# Fitting a helical minibinder to a NUDIX domain protein

The site on this NUDIX domain-containing protein from Imperialibacter poses a problem of mixed chemistry. Its loops, strands and helices place charged side chains beside aromatic rings, aliphatic patches and exposed backbone. A binder must cover the nonpolar surfaces while compensating polar groups for the water they lose.

Target sequence: MWELNEEFQARLSDRLKAPLPGVDAQIRMSPTPINQERFAFKERPDAKAGAVLILFHPGTGGIHFPLIQRPEYPGAHSGQVSFPGGKYEKSDRDLLHTALREAEEEVGANPSEITVMGTMSELYIPASNFKVLPVIGISFSTPRFVPEEKEVAQILSADVGNLMKQEIAVKDMIVGPNIKIRSPFFTVEDRVVWGATAMMLGELLQILEDIR

Starting minibinder, 94 residues: DKEYRDDVQKVVSKFVDDLDDARKKKDKKKLKKAKDDYIKDLKKLKKKYKKDEKKQLLLGILQEIEKMFSKFSALDPIFAMDIVDVVLYVLNNQ

Structure prediction before any mutation:
Amino acid sequence: MWELNEEFQARLSDRLKAPLPGVDAQIRMSPTPINQERFAFKERPDAKAGAVLILFHPGTGGIHFPLIQRPEYPGAHSGQVSFPGGKYEKSDRDLLHTALREAEEEVGANPSEITVMGTMSELYIPASNFKVLPVIGISFSTPRFVPEEKEVAQILSADVGNLMKQEIAVKDMIVGPNIKIRSPFFTVEDRVVWGATAMMLGELLQILEDIR
Amino acid sequence: DKEYRDDVQKVVSKFVDDLDDARKKKDKKKLKKAKDDYIKDLKKLKKKYKKDEKKQLLLGILQEIEKMFSKFSALDPIFAMDIVDVVLYVLNNQ
């Protein structure tokens, strides 16, 4: 049973200060067999940086966090599901600010109502030489999310309890013109979550299991 | 092949950066330029690796990815990164 309270906050805070699950947890959700190639690349010194926000809040039946479904694009069946987030900008004090700024822009999350709890492991994306910092936040009030009109098709509500119960499944997906992959995935509100988002969820769910 | 992977990484990284800039400024001319530059850069790589049929095929797949970025909303950097991982998968399994 998942309830967003001071005990959950304290356990999460302590867990985020301990060694994180990292690559071992991320790799379970990597498209197969991409994991060998992804971890064979070394991060270059000029890697670009970004951040996403994983925002825990109270929701129906427990703890929820928002995900964004992006609009559909030619050659695919549906838009991608991602955390709110984006690229670091010069005006950002740090990547925590990046996560909060992008979440406000994309889903209307109010930074003043969010307590940042810490971060998970960086996810390096070799082909673009880009690294993503997942930032963990808590809002004790249920936010009123507003999707950014042009970039967000729908805001999904991920139920922690539901995600924790999912057995890892694999499916074939058409992700672009003549591009088909086979990937592990999670399901949120009947939408498939795969790729970098699923890899970050893999680490998150291990952290949640550790504090259960 | 380190040189090939570095060449591809440079082209893709520039493309993703240019797409993000076009998205933030909501500038259709920058979007078109980003896509045109990407195709031009890939053509240069196709010439450089002309005698390597596997590399030619994989560069063709990278070129098809450009079609996925017809709208600003599809230019999210995280989404672009997931597609790049698919390309690395194809490169590794060819």
């Amino acid at each position: 049973m998942w309830e967003l309270n001071e005990e959950f906050q304290a356990r999460l805070s302590d867990r985020l200060k301990a060694p994180l699950p990292g690559v071992d947890a991320q790799i379970r959700m990597s498209p197969t067999p991409i994991n060998q190639e992804r971890f064979a690349f070394k991060e270059r010194p000029d890697a670009k940086a970004g951040a996403v926000l994983i925002l825990f809040h109270p929701g129906t039946g427990g703890i929820h966090f928002p995900l964004i479904q992006r609009p559909e694009y030619p050659g695919a069946h549906s838009g991608q599901v991602s955390f709110p987030g984006g690229k670091y900008e010069k005006s950002d004090r740090d990547l925590l600010h990046t996560a909060l700024r992008e979440a406000e822009e994309e889903v209307g999350a109010n930074p003043s109502e969010i307590t940042v709890m810490g971060t998970m492991s960086e996810l390096y994306i070799p082909a673009s030489n880009f690294k993503v910092l997942p930032v963990i936040g808590i809002s004790f009030s249920t936010p009123r999310f507003v999707p950014e009109e042009k970039e967000v098709a729908q805001i999904l509500s991920a139920d922690v309890g539901n995600l924790m119960k999912q057995e890892i499944a694999v499916k074939d997906m058409i992700v672009g013109p003549n591009i088909k992959i086979r990937s592990p995935f999670f399901t949120v509100e009947d939408r498939v979550v795969w790729g970098a988002t699923a890899m970050m969820l893999g680490e998150l769910l291990q952290i949640l299991e550790d504090i259960r | 092949d380190k040189e090939y992977r570095d060449d591809v990484q440079k082209v893709v990284s520039k493309f993703v950066d240019d797409l993000d800039d076009a998205r933030k400024k909501k500038d259709k001319k920058k979007l078109k330029k980003a896509k045109d530059d990407y195709i031009k850069d890939l053509k240069k790589l196709k010439k450089k690796y002309k005698k390597d049929e596997k590399k030619q095929l994989l560069l063709g797949i990278l070129q098809e990815i450009e079609k996925m970025f017809s709208k600003f909303s599809a230019l999210d950097p995280i989404f672009a990164m997931d597609i790049v991982d698919v390309v690395l998968y194809v490169l590794n399994n060819q």

Every structure and effect described here is computed, not measured. All substitutions are in the binder, and each mutant is compared with the working design, the best sequence so far.

## Lys71 to Glu and Asn92 to Asp

Neither Lys71, in a loop, nor Asn92, in helix 4, keeps steady contact with the target. With both made acidic, predicted affinity is essentially unchanged, and the starting sequence remains the working design. The new carboxylates also lack steady partners, which probably explains their tolerance, although binder Ile61 now meets target Ile179.

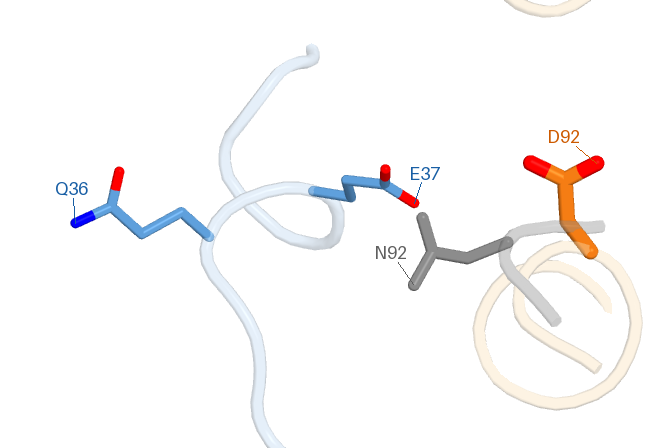
Asn92 to Asp near target Gln36 and Glu37, with the old side chain gray, the new one orange and target residues blue. The close-ups each come from a single predicted structure, whose polar contacts are dashed; a bond that most other predictions lack is treated as absent in the text.

## Asp76 to Ala and Phe79 to Lys

Loop residue Asp76 forms a salt bridge with target Arg70, while Phe79 in helix 4 rests against target Tyr73 and Gln80. The modelled interface deteriorates, and the mutant cannot be placed reliably. The cause could be the missing carboxylate, the exchange of an aromatic ring for a charge, or both.

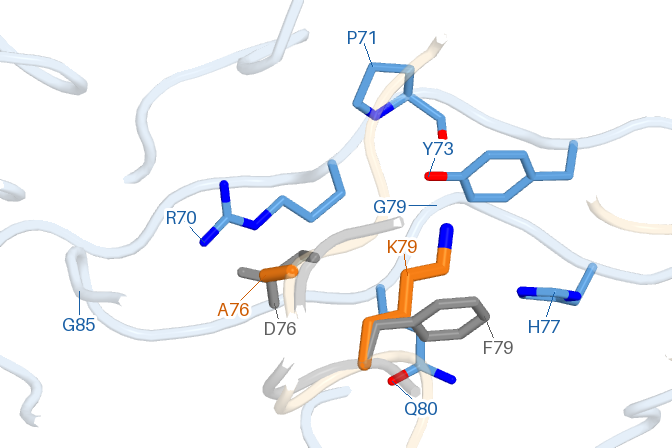
Phe79 to Lys and Asp76 to Ala, with target Arg70, Tyr73 and Gln80.

## Arg5 to Ile, Gln9 to Gly and Asp82 to Asn

In helix 1, Arg5 touches target Phe41, and Gln9 hydrogen-bonds to target Tyr124 and the Pro126 backbone. Asp82 in helix 4 hydrogen-bonds to target Gln80 and the Ala196 backbone. Predicted affinity decreases sharply, leaving no dependable pose. Glycine removes a hydrogen-bonding side chain and may loosen the helix, while neutral asparagine is generally a weaker acceptor than aspartate.

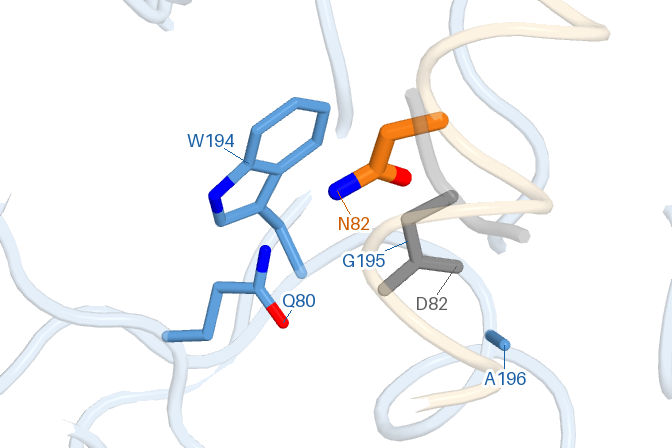
Asp82 to Asn among target Gln80, Trp194, Gly195 and Ala196.

## Arg23 to Ser, Ala74 to Gly and Asp85 to His

Arg23 in helix 1 pairs with target Glu151, and Asp85 in helix 4 with target Arg38. Loop residue Ala74 grazes target Tyr73. With these substitutions the modelled interface deteriorates. The binder's position becomes uncertain, plausibly because both salt bridges lose their charged binder partner.

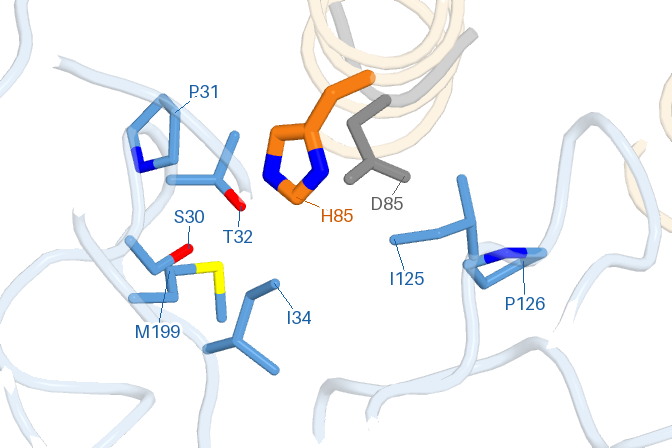
Asp85 to His near target Pro31, Ile34, Ile125 and Pro126.

## Arg23 to His, Lys26 to Arg and Asp85 to Gln

Arg23 and Asp85, the partners of target Glu151 and Arg38, now change alongside Lys26, a loop residue brushing target Lys150. Predicted affinity decreases, and no convincing arrangement emerges. Since arginine preserves the charge at position 26, the ion pairs are the likelier explanation, though their contributions cannot be separated.

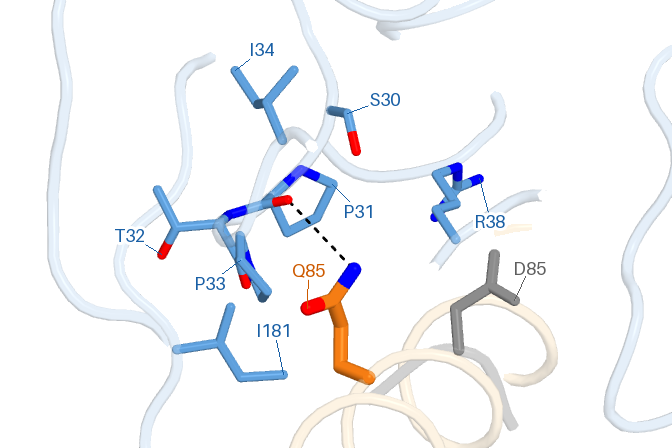
Asp85 to Gln with target Pro31, Pro33 and Arg38.

## Met68 to Ser and Met81 to Glu

Met68 in helix 3 lies against target Tyr73, Gly176 and Pro177, and Met81 in helix 4 against target Ile125 and Phe130. The modelled interface deteriorates, with its geometry left unsettled. Serine may be too short for the first patch, and glutamate may be costly to desolvate beside the second.

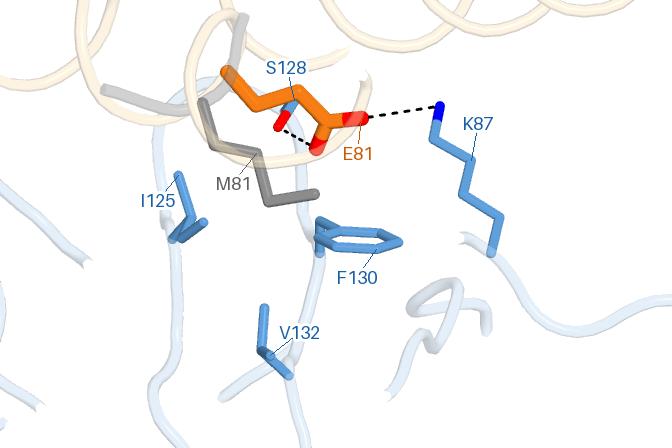
Met81 to Glu beside target Ile125, Ser128 and Phe130.

## Arg5 to Gly, Val12 to Arg and Asp17 to Leu

Along helix 1, Arg5 meets target Phe41, Val12 sits on target Ala127 and Ser128, and Asp17 bridges target Lys48 and Lys87. A large decrease in predicted affinity follows, without a trustworthy pose. Crowding by the new arginine, lost charge pairing and a glycine-weakened helix are all possible causes.

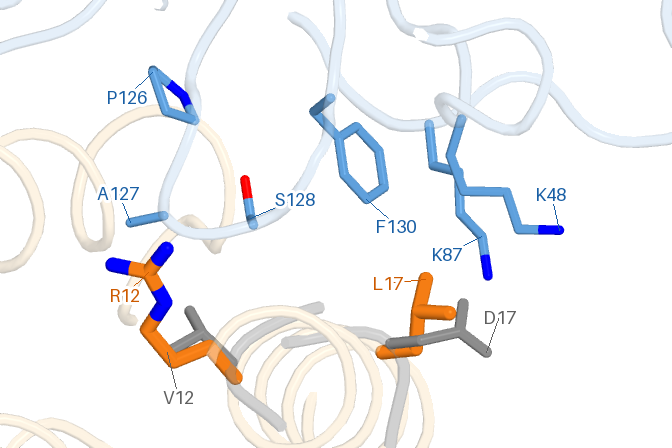
Asp17 to Leu and Val12 to Arg, with target Lys48, Lys87, Ala127 and Ser128.

## Met81 to Lys and Val86 to Leu

Both helix 4 residues cover nonpolar groups: Met81 contacts target Ile125 and Phe130, and Val86 contacts target Ile181 and Trp194. Predicted affinity decreases, and new contacts cannot be assigned with confidence. Lysine may bring charge too close to a hydrophobic surface, while the larger leucine may fit less well.

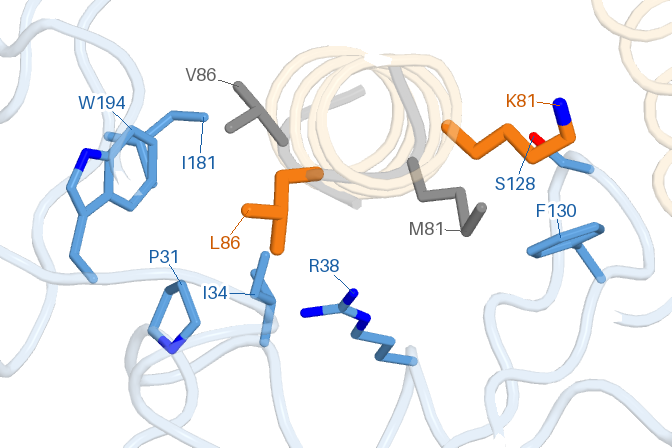
Val86 to Leu and Met81 to Lys, with target Phe130, Ile181 and Trp194.

## Leu57 to Lys and Tyr89 to Ser

Leu57 in helix 3 has no lasting target contact, whereas Tyr89 in helix 4 lies across target Thr32, Pro33 and Ile34. The modelled interface improves, and both substitutions enter the working design.

Ser89 hydrogen-bonds to the backbone of target Pro33 and Asn35. Nearby, binder Asp85 gains a hydrogen bond to target Asn35, and binder Val90 reaches target Pro33. A small hydroxyl side chain apparently lets this target loop approach the helix. Lys57 finds no steady partner, but an indirect contribution remains possible.

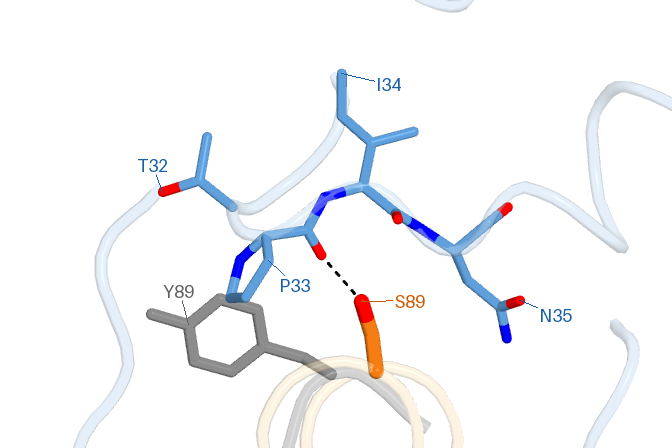
Tyr89 to Ser beside target Thr32, Pro33, Ile34 and Asn35.

## Asp82 to Glu, Ile83 to Leu and Asp85 to Lys

In the working design, Asp82 and Asp85 now both pair with target Arg38. Between them, Ile83 contacts target Tyr73, Val175, Ile179 and Trp194. The modelled interface deteriorates severely and has no well-defined geometry. Lysine would be expected to repel target Arg38, and the conservative substitutions may also disturb a close fit by altering length and branching.

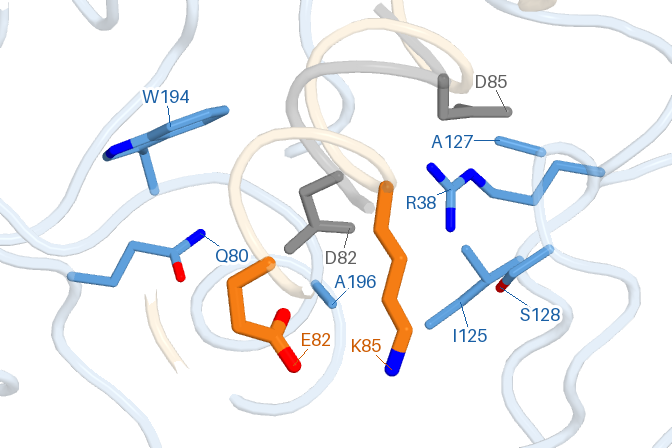
Asp82 to Glu and Asp85 to Lys, laid onto the earlier design's pose, with target Arg38, Trp194 and Ala196.

## Met68 to Phe and Phe72 to Tyr

Met68 touches target Tyr73 and Pro177, while loop residue Phe72 has no regular partner. Predicted affinity decreases for this mutant. Phe68 meets target Val175 and Gly176 instead, and Tyr72 touches target Glu72. A rigid ring may be unable to follow the surface that flexible methionine covers.

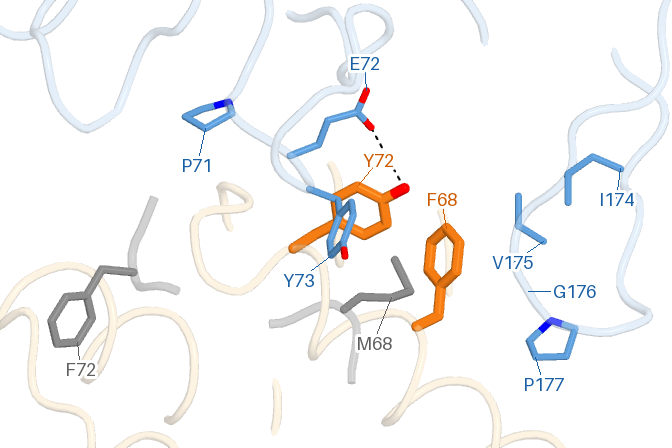
Met68 to Phe and Phe72 to Tyr, with target Glu72, Tyr73, Val175 and Pro177.

## Met81 to Lys, Asp82 to Asn and Asp85 to Ser

Met81 now rests on target Ser128. Besides pairing with target Arg38, Asp82 hydrogen-bonds to the target Ala196 backbone and Asp85 to target Asn35. Predicted affinity decreases steeply, and no pose is credible. Removing both carboxylates while adding a cation probably leaves helix 4 poorly matched to the target's arginine.

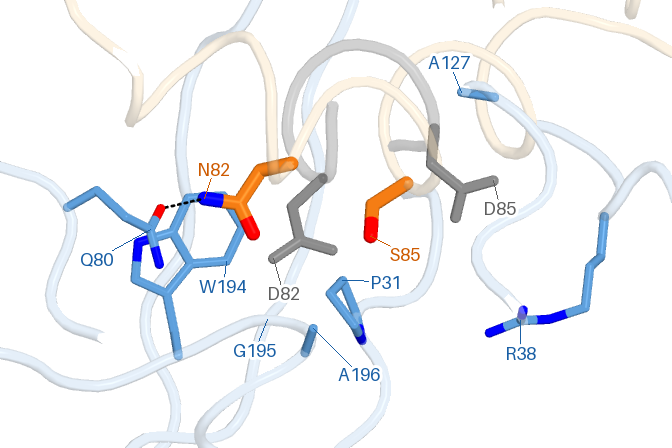
Asp82 to Asn and Asp85 to Ser, with target Arg38, Gly195 and Ala196.

## Val84 to Ala and Val90 to Arg

These helix 4 valines contact target Ala127 and Pro33, respectively. When they are replaced, the modelled interface deteriorates. Ala84 only skims target Ala127, while Arg90 hydrogen-bonds to the target Lys180 backbone. That bond seemingly cannot offset reduced packing and the loss of binder Ser13's hydrogen bond to the target Ser128 backbone.

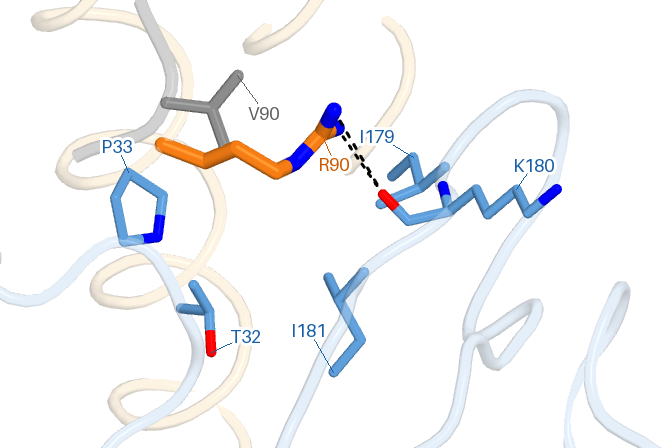
Val90 to Arg near target Pro33, Lys180 and Ile181.

## Arg23 to Tyr, Ile83 to Ser and Ser89 to Leu

Arg23 pairs with target Glu151, Ile83 occupies the nonpolar patch around target Trp194, and Ser89 bonds to the backbone of target Pro33 and Asn35. Predicted affinity decreases. Tyr23 still touches target Glu151 and Leu89 target Asn35, but the salt bridge and hydrogen bonds are gone. Ser83 merely brushes target Gln80. Each loss could contribute.

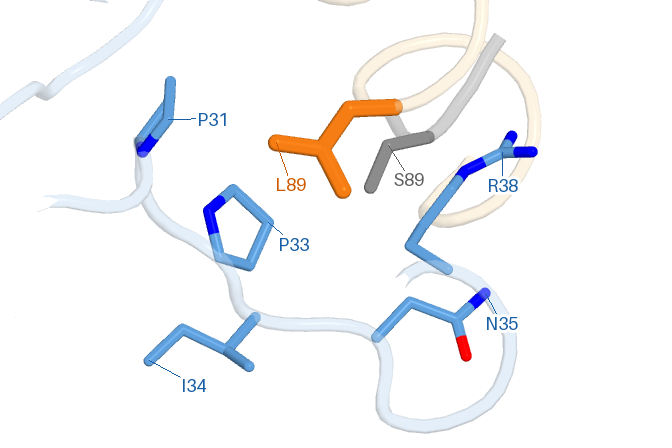
Ser89 to Leu with target Pro33, Ile34 and Asn35.

## Met68 to Lys and Ser73 to Gly

Met68 covers target Tyr73 and Pro177, and loop residue Ser73 makes glancing contact with target Pro71, Lys150 and Glu151. The modelled interface deteriorates. Lys68 scarcely reaches target Val175, and Gly73 has no stable contact. Lost methionine packing is a likely cause, although glycine could also loosen the loop.

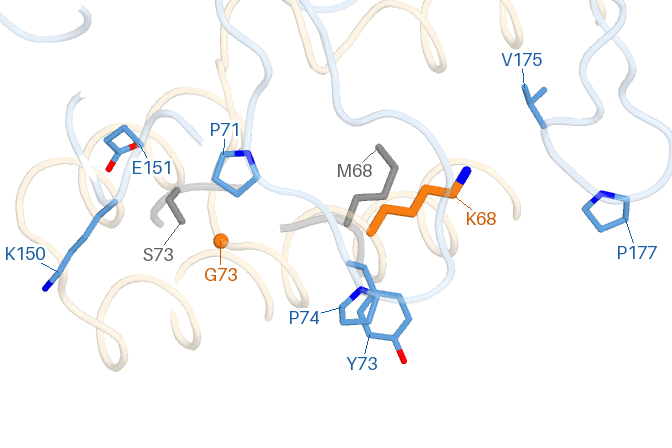
Met68 to Lys and Ser73 to Gly, with target Pro71, Tyr73, Val175 and Pro177.

## Asp17 to Gln and Ala74 to Trp

Asp17 forms salt bridges with target Lys48 and Lys87, while Ala74 lightly touches target Arg70 and Pro71. The result is a decrease in predicted affinity. Gln17 keeps only a hydrogen bond to target Lys87. Trp74 settles on target Pro71, but binder Ile83 leaves target Trp194. The added ring apparently fails to make up for lost charge pairing and packing.

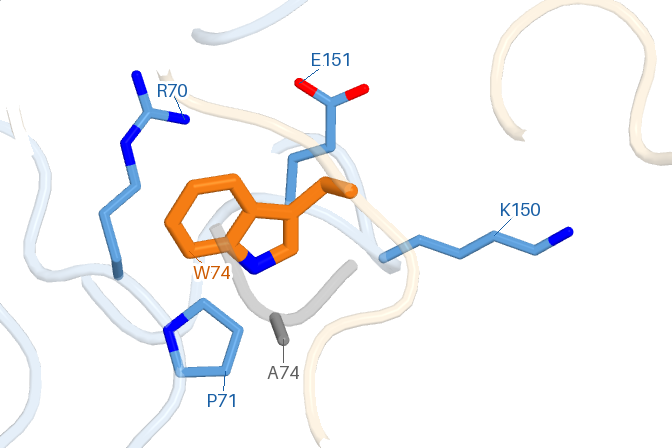
Ala74 to Trp near target Arg70 and Pro71, with the old binder laid onto the new pose.

## Phe72 to Tyr, Met81 to Ser and Val84 to Phe

Phe72 lacks a steady partner, Met81 contacts target Ser128, and Val84 contacts target Ala127. Predicted affinity increases greatly, and all three substitutions join the working design.

Ser81 hydrogen-bonds to target Ser128 and fits against target Ile125. Binder Phe79 gains packing with target Tyr73 but loses a backbone hydrogen bond to target Gln80. A small, neutral residue at 81 may let helix 4 seat better. However, Tyr72 has no persistent contact and Phe84 only grazes target Ala127, so the contacts do not fully explain so large a gain, and no substitution can be credited alone.

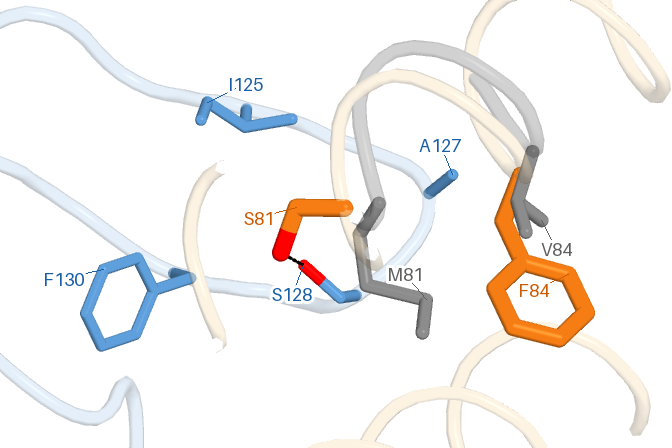
Met81 to Ser and Val84 to Phe, with target Ile125, Ala127, Ser128 and Phe130.

## Asp76 to Ile, Asp82 to Ser and Asn93 to Gly

Asp76 pairs with target Arg70, Asp82 hydrogen-bonds to the target Ala196 backbone, and Asn93 in helix 4 touches target Pro33. The modelled interface deteriorates markedly. Ile76 meets target Arg70 without a complementary charge, Ser82 hardly reaches target Ile125 and Ala196, and Gly93 has no steady contact. The missing carboxylate interactions probably account for much of the loss.

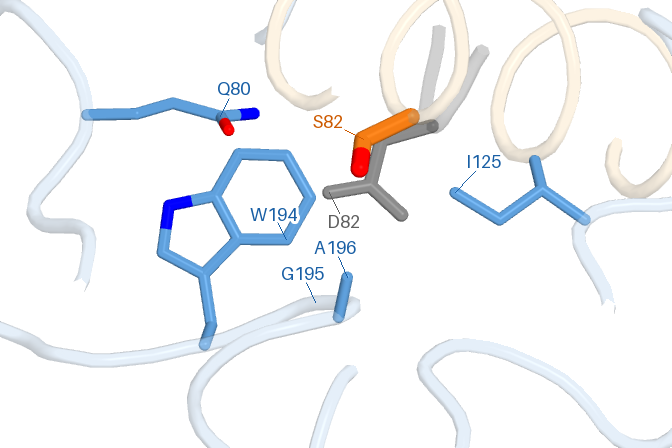
Asp82 to Ser with target Ile125, Gly195 and Ala196.

## What the target asks of a binder

The best design combines Leu57 to Lys, Phe72 to Tyr, Met81 to Ser, Val84 to Phe and Tyr89 to Ser. Its interface is modelled with confidence, and its predicted affinity is far above that of the start.

Final sequence: DKEYRDDVQKVVSKFVDDLDDARKKKDKKKLKKAKDDYIKDLKKLKKKYKKDEKKQKLLGILQEIEKMFSKYSALDPIFASDIFDVVLSVLNNQ

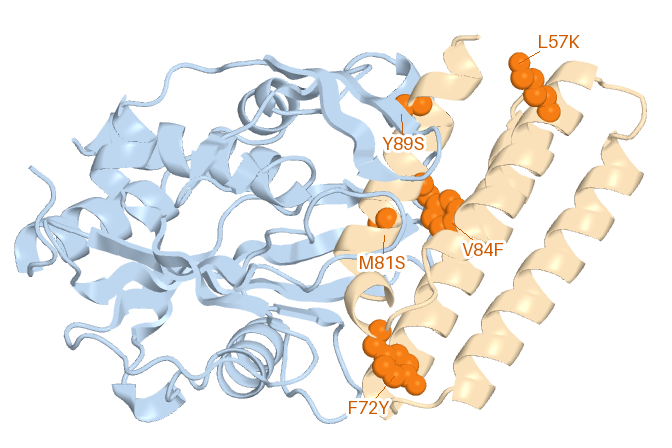
The whole final complex, with the target pale blue, the binder pale orange and side chains that differ from the start as orange spheres.

The predictions favor an interface carried by helix 4, supported by the preceding loop and helices 1 and 3. Because substitutions come in groups, each positional preference is an inference. The most consistent are for aspartate at binder position 82, against the target Ala196 backbone, and at 85, beside target Arg38. Every mutant that replaces Asp82, even with glutamate, shows a large decrease in predicted affinity. Complementary charge is also favored at binder Asp17, Arg23 and Asp76, facing target Lys87, Glu151 and Arg70, respectively.

For packing, the predictions favor binder Met68 and Phe79 by target Tyr73, Ile83 by target Trp194, Val86 by target Ile181 and compact Val12 by target Ala127. Neutral polar groups suit other binder positions: Gln9 by target Tyr124, Ser81 by target Ser128, and serine at 89, although its backbone hydrogen bonds do not persist among the final contacts.

The predictions disfavor removing the interfacial carboxylates, placing either charge at binder position 81, replacing Met68 with a short, charged or aromatic side chain, and putting glycine in helix 1. They also show that a new contact, such as that of binder Trp74 or Arg90, need not improve the modelled interface when established ones are lost with it.